Designing a nanobody against a bacterial AP2/ERF domain-containing protein

The target is a bacterial protein containing an AP2/ERF domain, and the sequence used may be just one domain of it.

Target sequence: MAYRLKYRTKDRSTDYFFSFEQKGREWRAYIEWQPSYNNRATDAHSTHRRSDGNRKYVCWNHPLKSLEEAKKVAALWADNTQKYIRTGQKF

Its site combines helical residues (Lys72, Val73, Leu76, Trp77, Asn80), loop residues (His48, Cys59, Trp60, Asn61, Phe91) and Arg50 on a strand. The binder is a nanobody, numbered sequentially along its chain.

Starting design: QVQLVESGGGLVQPGGSLRLSCAASGFTLGNSDMYWVRQAPGKGPEWLSHMDVFGDTIKYTDSVKGRFTISRDNAKNTLYLQMNSLKPDDTAVYYCVAGYPFSPGKKYWGQGTQVTVSS

The predicted pose of the binder on its target:
């Protein structure tokens, strides 16, 4: 079963769209829509995203053990990503 | 550049109070795990308190629990340590430490501030 989140960044500049899927004992926060990176680097290390075929999901420092944790991590990722897009500040 | 600058240290009598500040620049405190660490002369570092990136989990080591309080002000990008009921054993250099949630293992340390508890 998939769950969805529309997240307005803290700077109120844009919305990010996520879906959440349980893969075994872990959760993934798939990025369904985000703003363009424009001229910023888009590699996995700079953006903290992993690929699953044509989909990308948020890369975290440990497995996501619950839907609630995945939602918090997605929100944090969105705020950091928006700042990265706007300023170039890596996170 | 990432920088953490502690202040508020000094000489205080036993039973007294101090409030340490840690001003962050080059990054947003609300995006980090935050810690207070102290190192007394001739001893190894003691990890006193941890506030997770979400502010949901706050932990203290037993030696300061009930006397010290970690807090932050995201608008000022500043972390605090309120220290009450100070004892001579609290004499140490106190450091603010930031951890990167998306890049595990990376930590940034401040320069430290001296706290001396002495009659």
């Amino acid at each position: 079963m998939a769950y969805r989140l529309k997240y307005r960044t803290k700077d109120r500049s844009t919305d990010y769209f996520f879906s959440f899927e349980q893969k075994g004992r872990e959760w993934r926060a798939y990025i369904e829509w985000q703003p363009s990176y424009n001229n910023r680097a888009t590699d996995a290390h700079s953006t903290h995203r992993r690929s699953d075929g044509n989909r990308k999901y948020v890369c975290w420092n440990h497995p996501l053990k619950s839907l609630e944790e995945a939602k918090k991590v997605a929100a944090l990722w969105a705020d950091n990503t928006q700042k990265y897009i706007r300023t170039g500040q890596k996170f | 550049q990432v920088q953490l600058v502690e202040s508020g240290g000094g000489l205080v009598q036993p039973g007294g109070s101090l409030r340490l500040s840690c001003a962050a620049s080059g990054f947003t405190l609300g995006n980090s795990d935050m810690y207070w660490v102290r190192q007394a002369p001739g001893k190894g570092p003691e990890w006193l308190s941890h506030m997770d990136v979400f502010g949901d989990t706050i932990k203290y080591t037993d030696s300061v629990k009930g006397r010290f309080t970690i807090s932050r002000d995201n608008a000022k990008n500043t972390l605090y340590l309120q220290m009450n009921s100070l004892k001579p054993d609290d004499t140490a250099v106190y450091y603010c430490v930031a951890g990167y949630p998306f890049s595990p293992g990376k930590k940034y340390w401040g320069q430290g501030t001296q706290v001396t508890v002495s009659s």

All structures and effects on binding here are computed, not measured. At the start, the binder's Asn31 in CDR1 hydrogen bonds to the target's Asn80. In CDR2, Val53 and Phe54 lie against helical residues, and Asp56 forms a salt bridge with target Lys72. CDR3 contributes Pro101, Phe102 and Pro104. Each mutant carries one binder substitution and is compared with the working design, the best so far.

With Phe102Arg, predicted affinity decreases. The phenylalanine sits among the target's His48, Trp60, Leu76, Trp77 and Phe91, whereas the arginine mutant cannot be placed with confidence. A charged group is probably costly to bury in this largely aromatic pocket, and Phe102 stays.

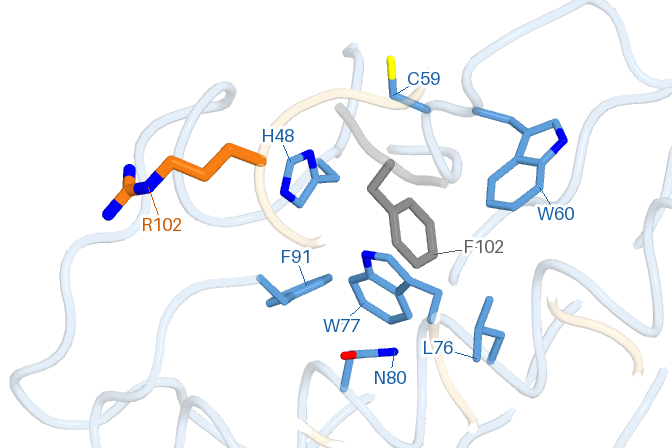
Phe102Arg laid onto the earlier pose near target His48, Trp60, Leu76, Trp77 and Phe91, with the old side chain gray, the new one orange and target residues blue. These views use one predicted model apiece and draw its polar contacts as dashes; the text follows the consensus of the predictions, so the two can differ.

Pro101Gln scores far above the working design and replaces it. Both residues rest against target Trp60 and hydrogen bond through their backbone to Asn61, but the bond now joins the two main chains. The binder's Tyr100 also gains a hydrogen bond to target His48. Proline lacks an amide hydrogen and restricts the backbone, so its removal may let CDR3 settle better.

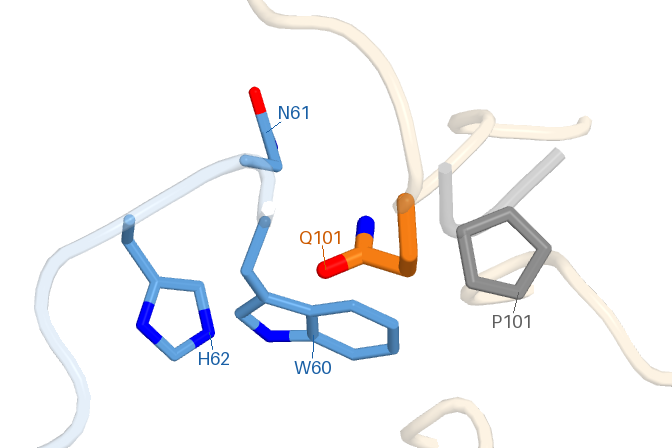
Pro101Gln beside target Trp60, Asn61 and His62.

Gln101Val increases predicted affinity and is carried forward. Valine keeps the Trp60 contact and the main-chain bond. The binder's Tyr100 adds a backbone hydrogen bond to target Asn61, and Pro104 regains contact with that residue. A compact nonpolar side chain plausibly suits the tryptophan better than a long polar one.

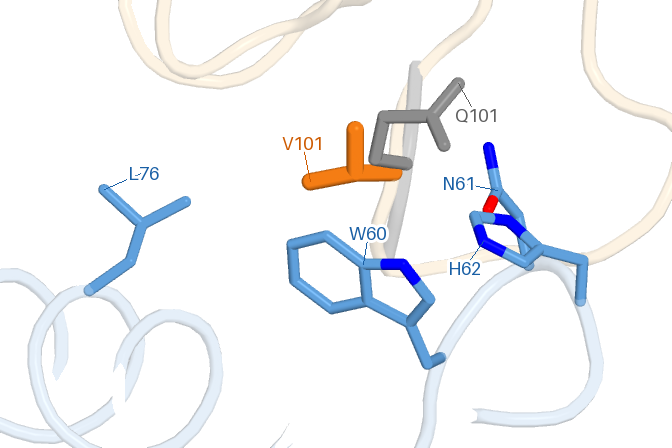
Gln101Val with target Trp60, Asn61, His62 and Leu76.

Gly99Asn, in CDR3, scores above the working design, which now takes Asn99 alongside Val101. Either residue only grazes target Asn61, so contacts do not explain the gain. Replacing flexible glycine may steady the loop.

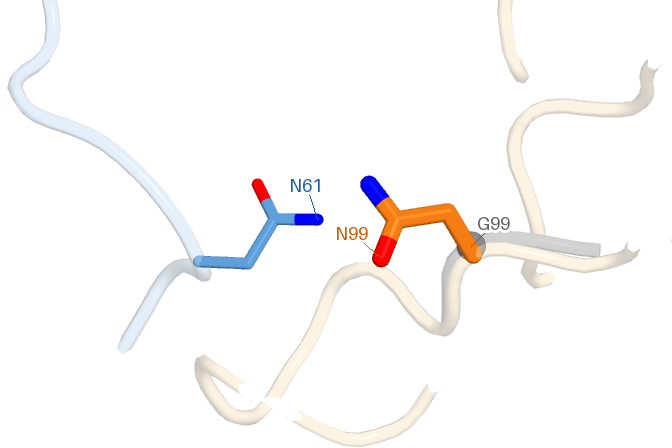
Gly99Asn near target Asn61.

Thr28Ser leaves predicted affinity about the same. This CDR1 position makes no lasting contact with the target in either form, so losing a methyl group probably matters little. Thr28 is retained.

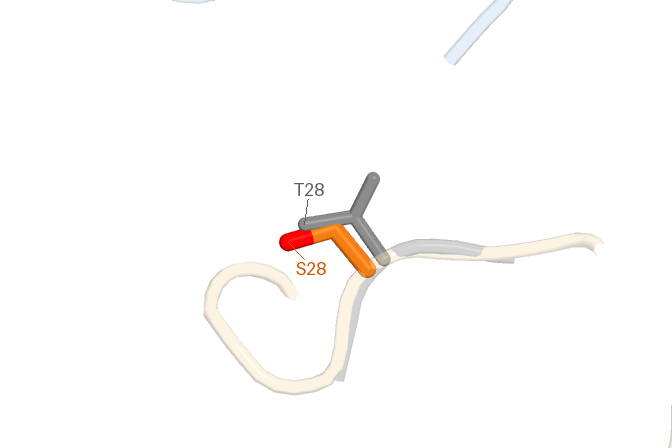
Thr28Ser, with no target residue close enough to draw.

The Phe102Met mutant scores below the working design and is dropped. Methionine still touches target His48, Trp60, Leu76 and Phe91, and adds contact with Asn80 and a backbone hydrogen bond to His48, but it loses Trp77. Together with the arginine result, this suggests that the pocket prefers a flat, rigid ring to a flexible chain, even a hydrophobic one.

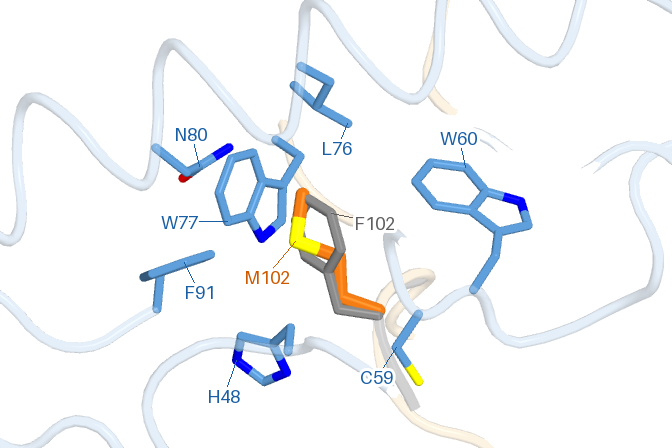
Phe102Met among target His48, Trp60, Leu76, Trp77, Asn80 and Phe91.

Predicted affinity decreases with Tyr100Gly. The tyrosine lies against target His48 and Phe91 and hydrogen bonds to His48 and the Phe91 backbone. Glycine preserves only the backbone bond to Asn61. Tyrosine stays, its mix of aromatic surface and polar hydroxyl apparently suiting this edge of the site.

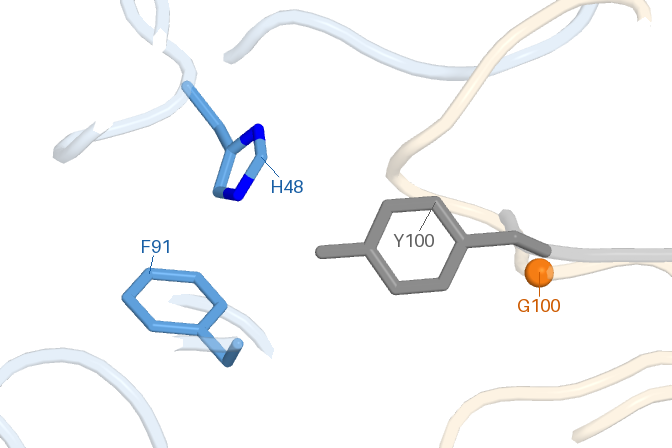
Tyr100Gly next to target His48 and Phe91.

Phe54Leu scores far below the working design. The CDR2 phenylalanine spans target Trp60, Lys72, Val73 and Leu76, while leucine reaches only Lys72 and Val73. The larger ring seems necessary to bridge the helix and the tryptophan's loop, and it is kept.

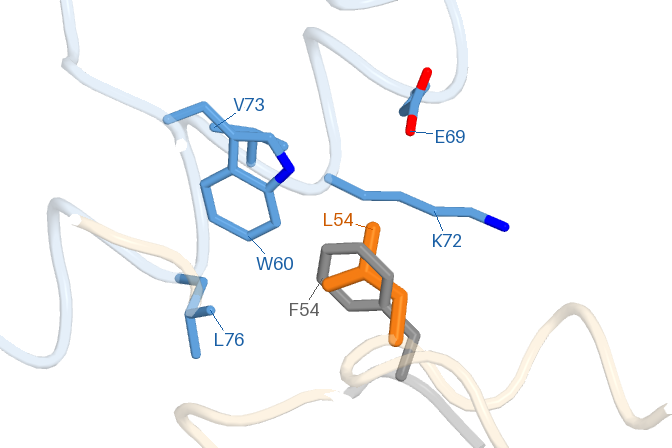
Phe54Leu with target Trp60, Lys72, Val73 and Leu76.

Val101Ile brings a large decrease in predicted affinity, so valine remains. Isoleucine keeps the Trp60 contact and the main-chain bond, and also presses against target Asn61. No lost contact accounts for the result. The added carbon may fit awkwardly where the two backbones meet.

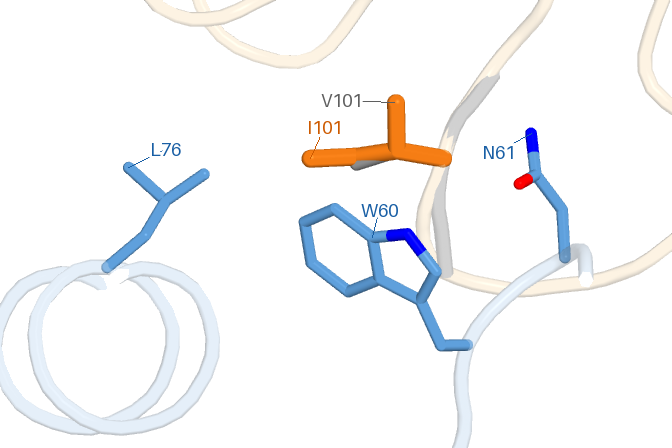
Val101Ile beside target Trp60, Asn61 and Leu76.

Leu29Ile scores about level with the working design and is not adopted. Neither isomer is in steady contact with the target, which fits the lack of effect at this CDR1 position.

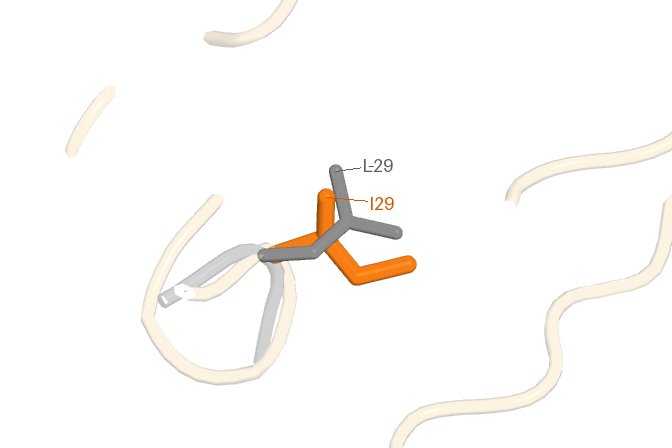
Leu29Ile, with no target residue within drawing range.

With Val101Pro, the design scores far below the working one, and valine is kept. Valine's contacts with target Trp60 and Asn61 give way to an uncertain binding arrangement. Proline is the starting residue, here tried next to Asn99, and its ring again seems a poor match for main-chain pairing with Asn61.

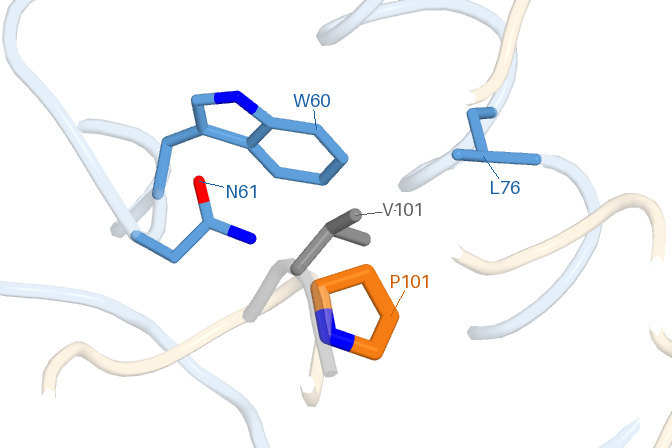
Val101Pro near target Trp60, Asn61 and Leu76.

For Asn31Glu, predicted affinity decreases sharply. The CDR1 asparagine hydrogen bonds to target Asn80, which glutamate only brushes. The binder's Val101 gains contact with target Asn61, but this does not compensate. Glutamate is longer, charged and unable to donate a side-chain hydrogen bond, any of which could contribute. Asn31 stays.

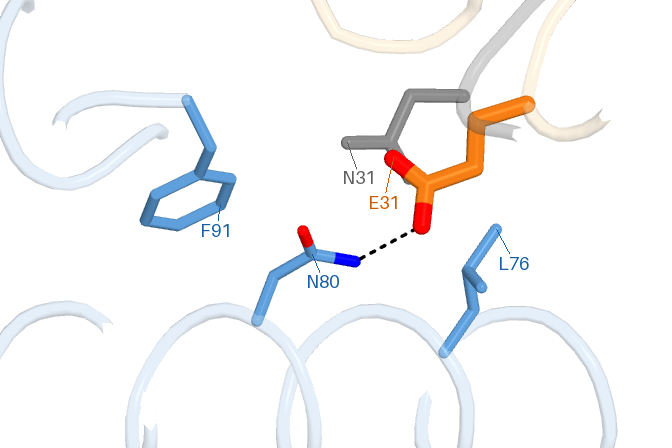
Asn31Glu with target Leu76, Asn80 and Phe91.

Val101Glu scores far below the working design and is discarded. Where valine rests on target Trp60 and pairs with Asn61, the glutamate mutant has no reliable modelled placement. Since similarly sized glutamine gives a defined interface, though in the earlier Gly99 background, a negative charge against the tryptophan is the likely difficulty.

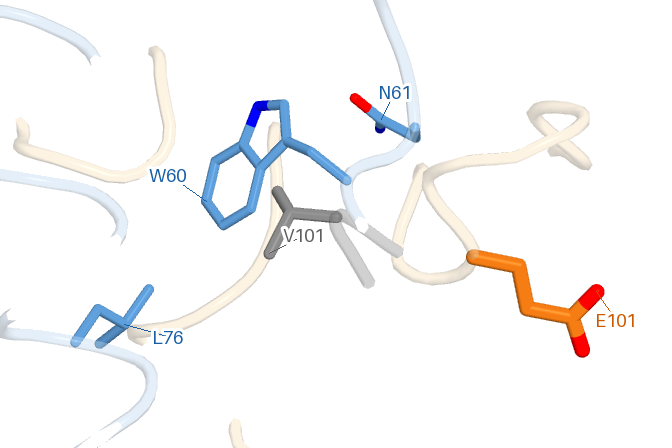
Val101Glu laid onto the earlier pose beside target Trp60, Asn61 and Leu76.

Predicted affinity is essentially unchanged by Ser103Thr, and serine remains. Both CDR3 residues only skim target His48 and Asn61. The binder's Tyr100 loses its packing against target Phe91 with no evident penalty, so that contact alone may not explain the tyrosine's value.

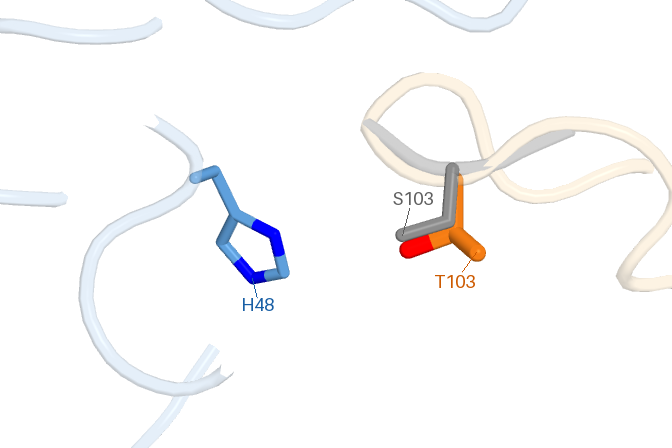
Ser103Thr near target His48.

Asn31Gln decreases predicted affinity and is set aside. Glutamine keeps the hydrogen bond to target Asn80, and the binder's Phe102 gains contact with Asn80 too, so the contacts leave the drop unexplained. Both longer replacements fare worse than asparagine, suggesting that length matters here, with glutamate's charge or lost bond adding to the cost.

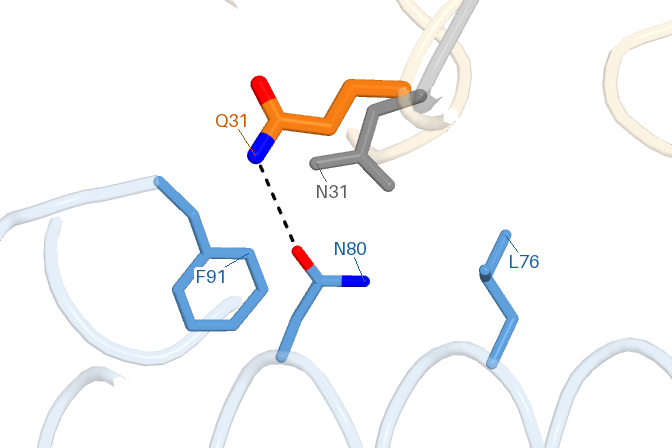
Asn31Gln with target Leu76, Asn80 and Phe91.

Asn99Ile scores about the same as the working design, which keeps Asn99. Isoleucine, like asparagine, hardly meets target Asn61. That such different side chains perform alike supports the inference that the earlier gain comes from replacing glycine.

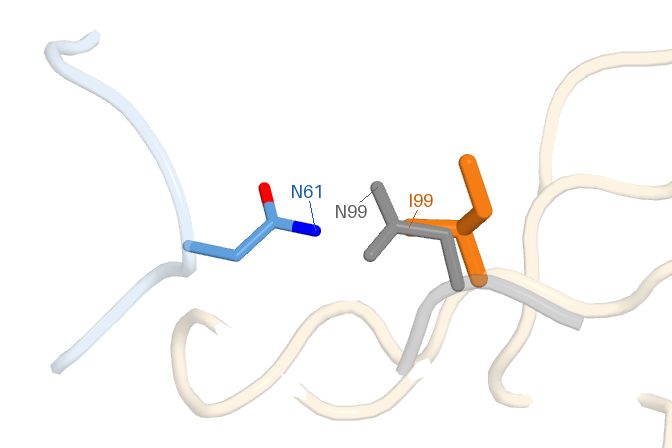
Asn99Ile near target Asn61.

The best design overall is Gly99Asn + Pro101Val. It scores far above the starting design, and its interface is predicted with confidence.

Final design: QVQLVESGGGLVQPGGSLRLSCAASGFTLGNSDMYWVRQAPGKGPEWLSHMDVFGDTIKYTDSVKGRFTISRDNAKNTLYLQMNSLKPDDTAVYYCVANYVFSPGKKYWGQGTQVTVSS

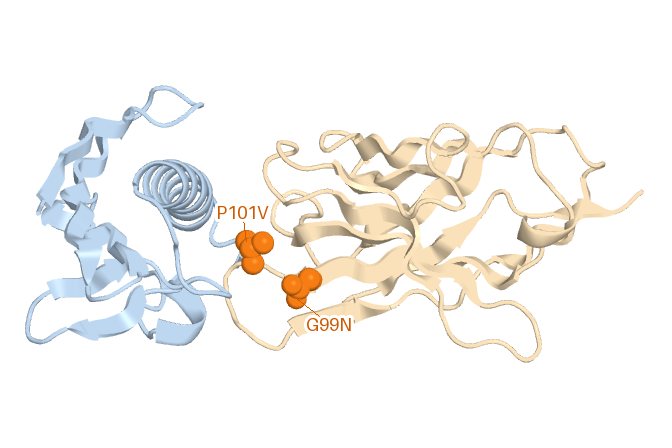
The final complex, with the target pale blue, the binder pale orange and the side chains that differ from the start as orange spheres.

The predictions favor a binder with aromatic side chains on the target's hydrophobic surface: Phe102 in the pocket of His48, Trp60, Leu76, Trp77 and Phe91, Phe54 between Trp60 and the helix, and Tyr100 reaching His48 and Phe91. Binder position 101 does best with compact valine, resting on target Trp60 and pairing main chains with Asn61. Position 31 prefers a short neutral amide facing target Asn80, and position 99 prefers asparagine or isoleucine to glycine. The binder's Asp56 salt bridge to Lys72, Val53 against Trp60 and Pro104 against Asn61 complete the modelled interface, though their importance is untested. Positions 28, 29 and 103 tolerate the conservative changes tried. The predictions argue against giving up the aromatic rings, placing proline, isoleucine or glutamate at 101, burying a charge at 102, or lengthening the side chain at 31.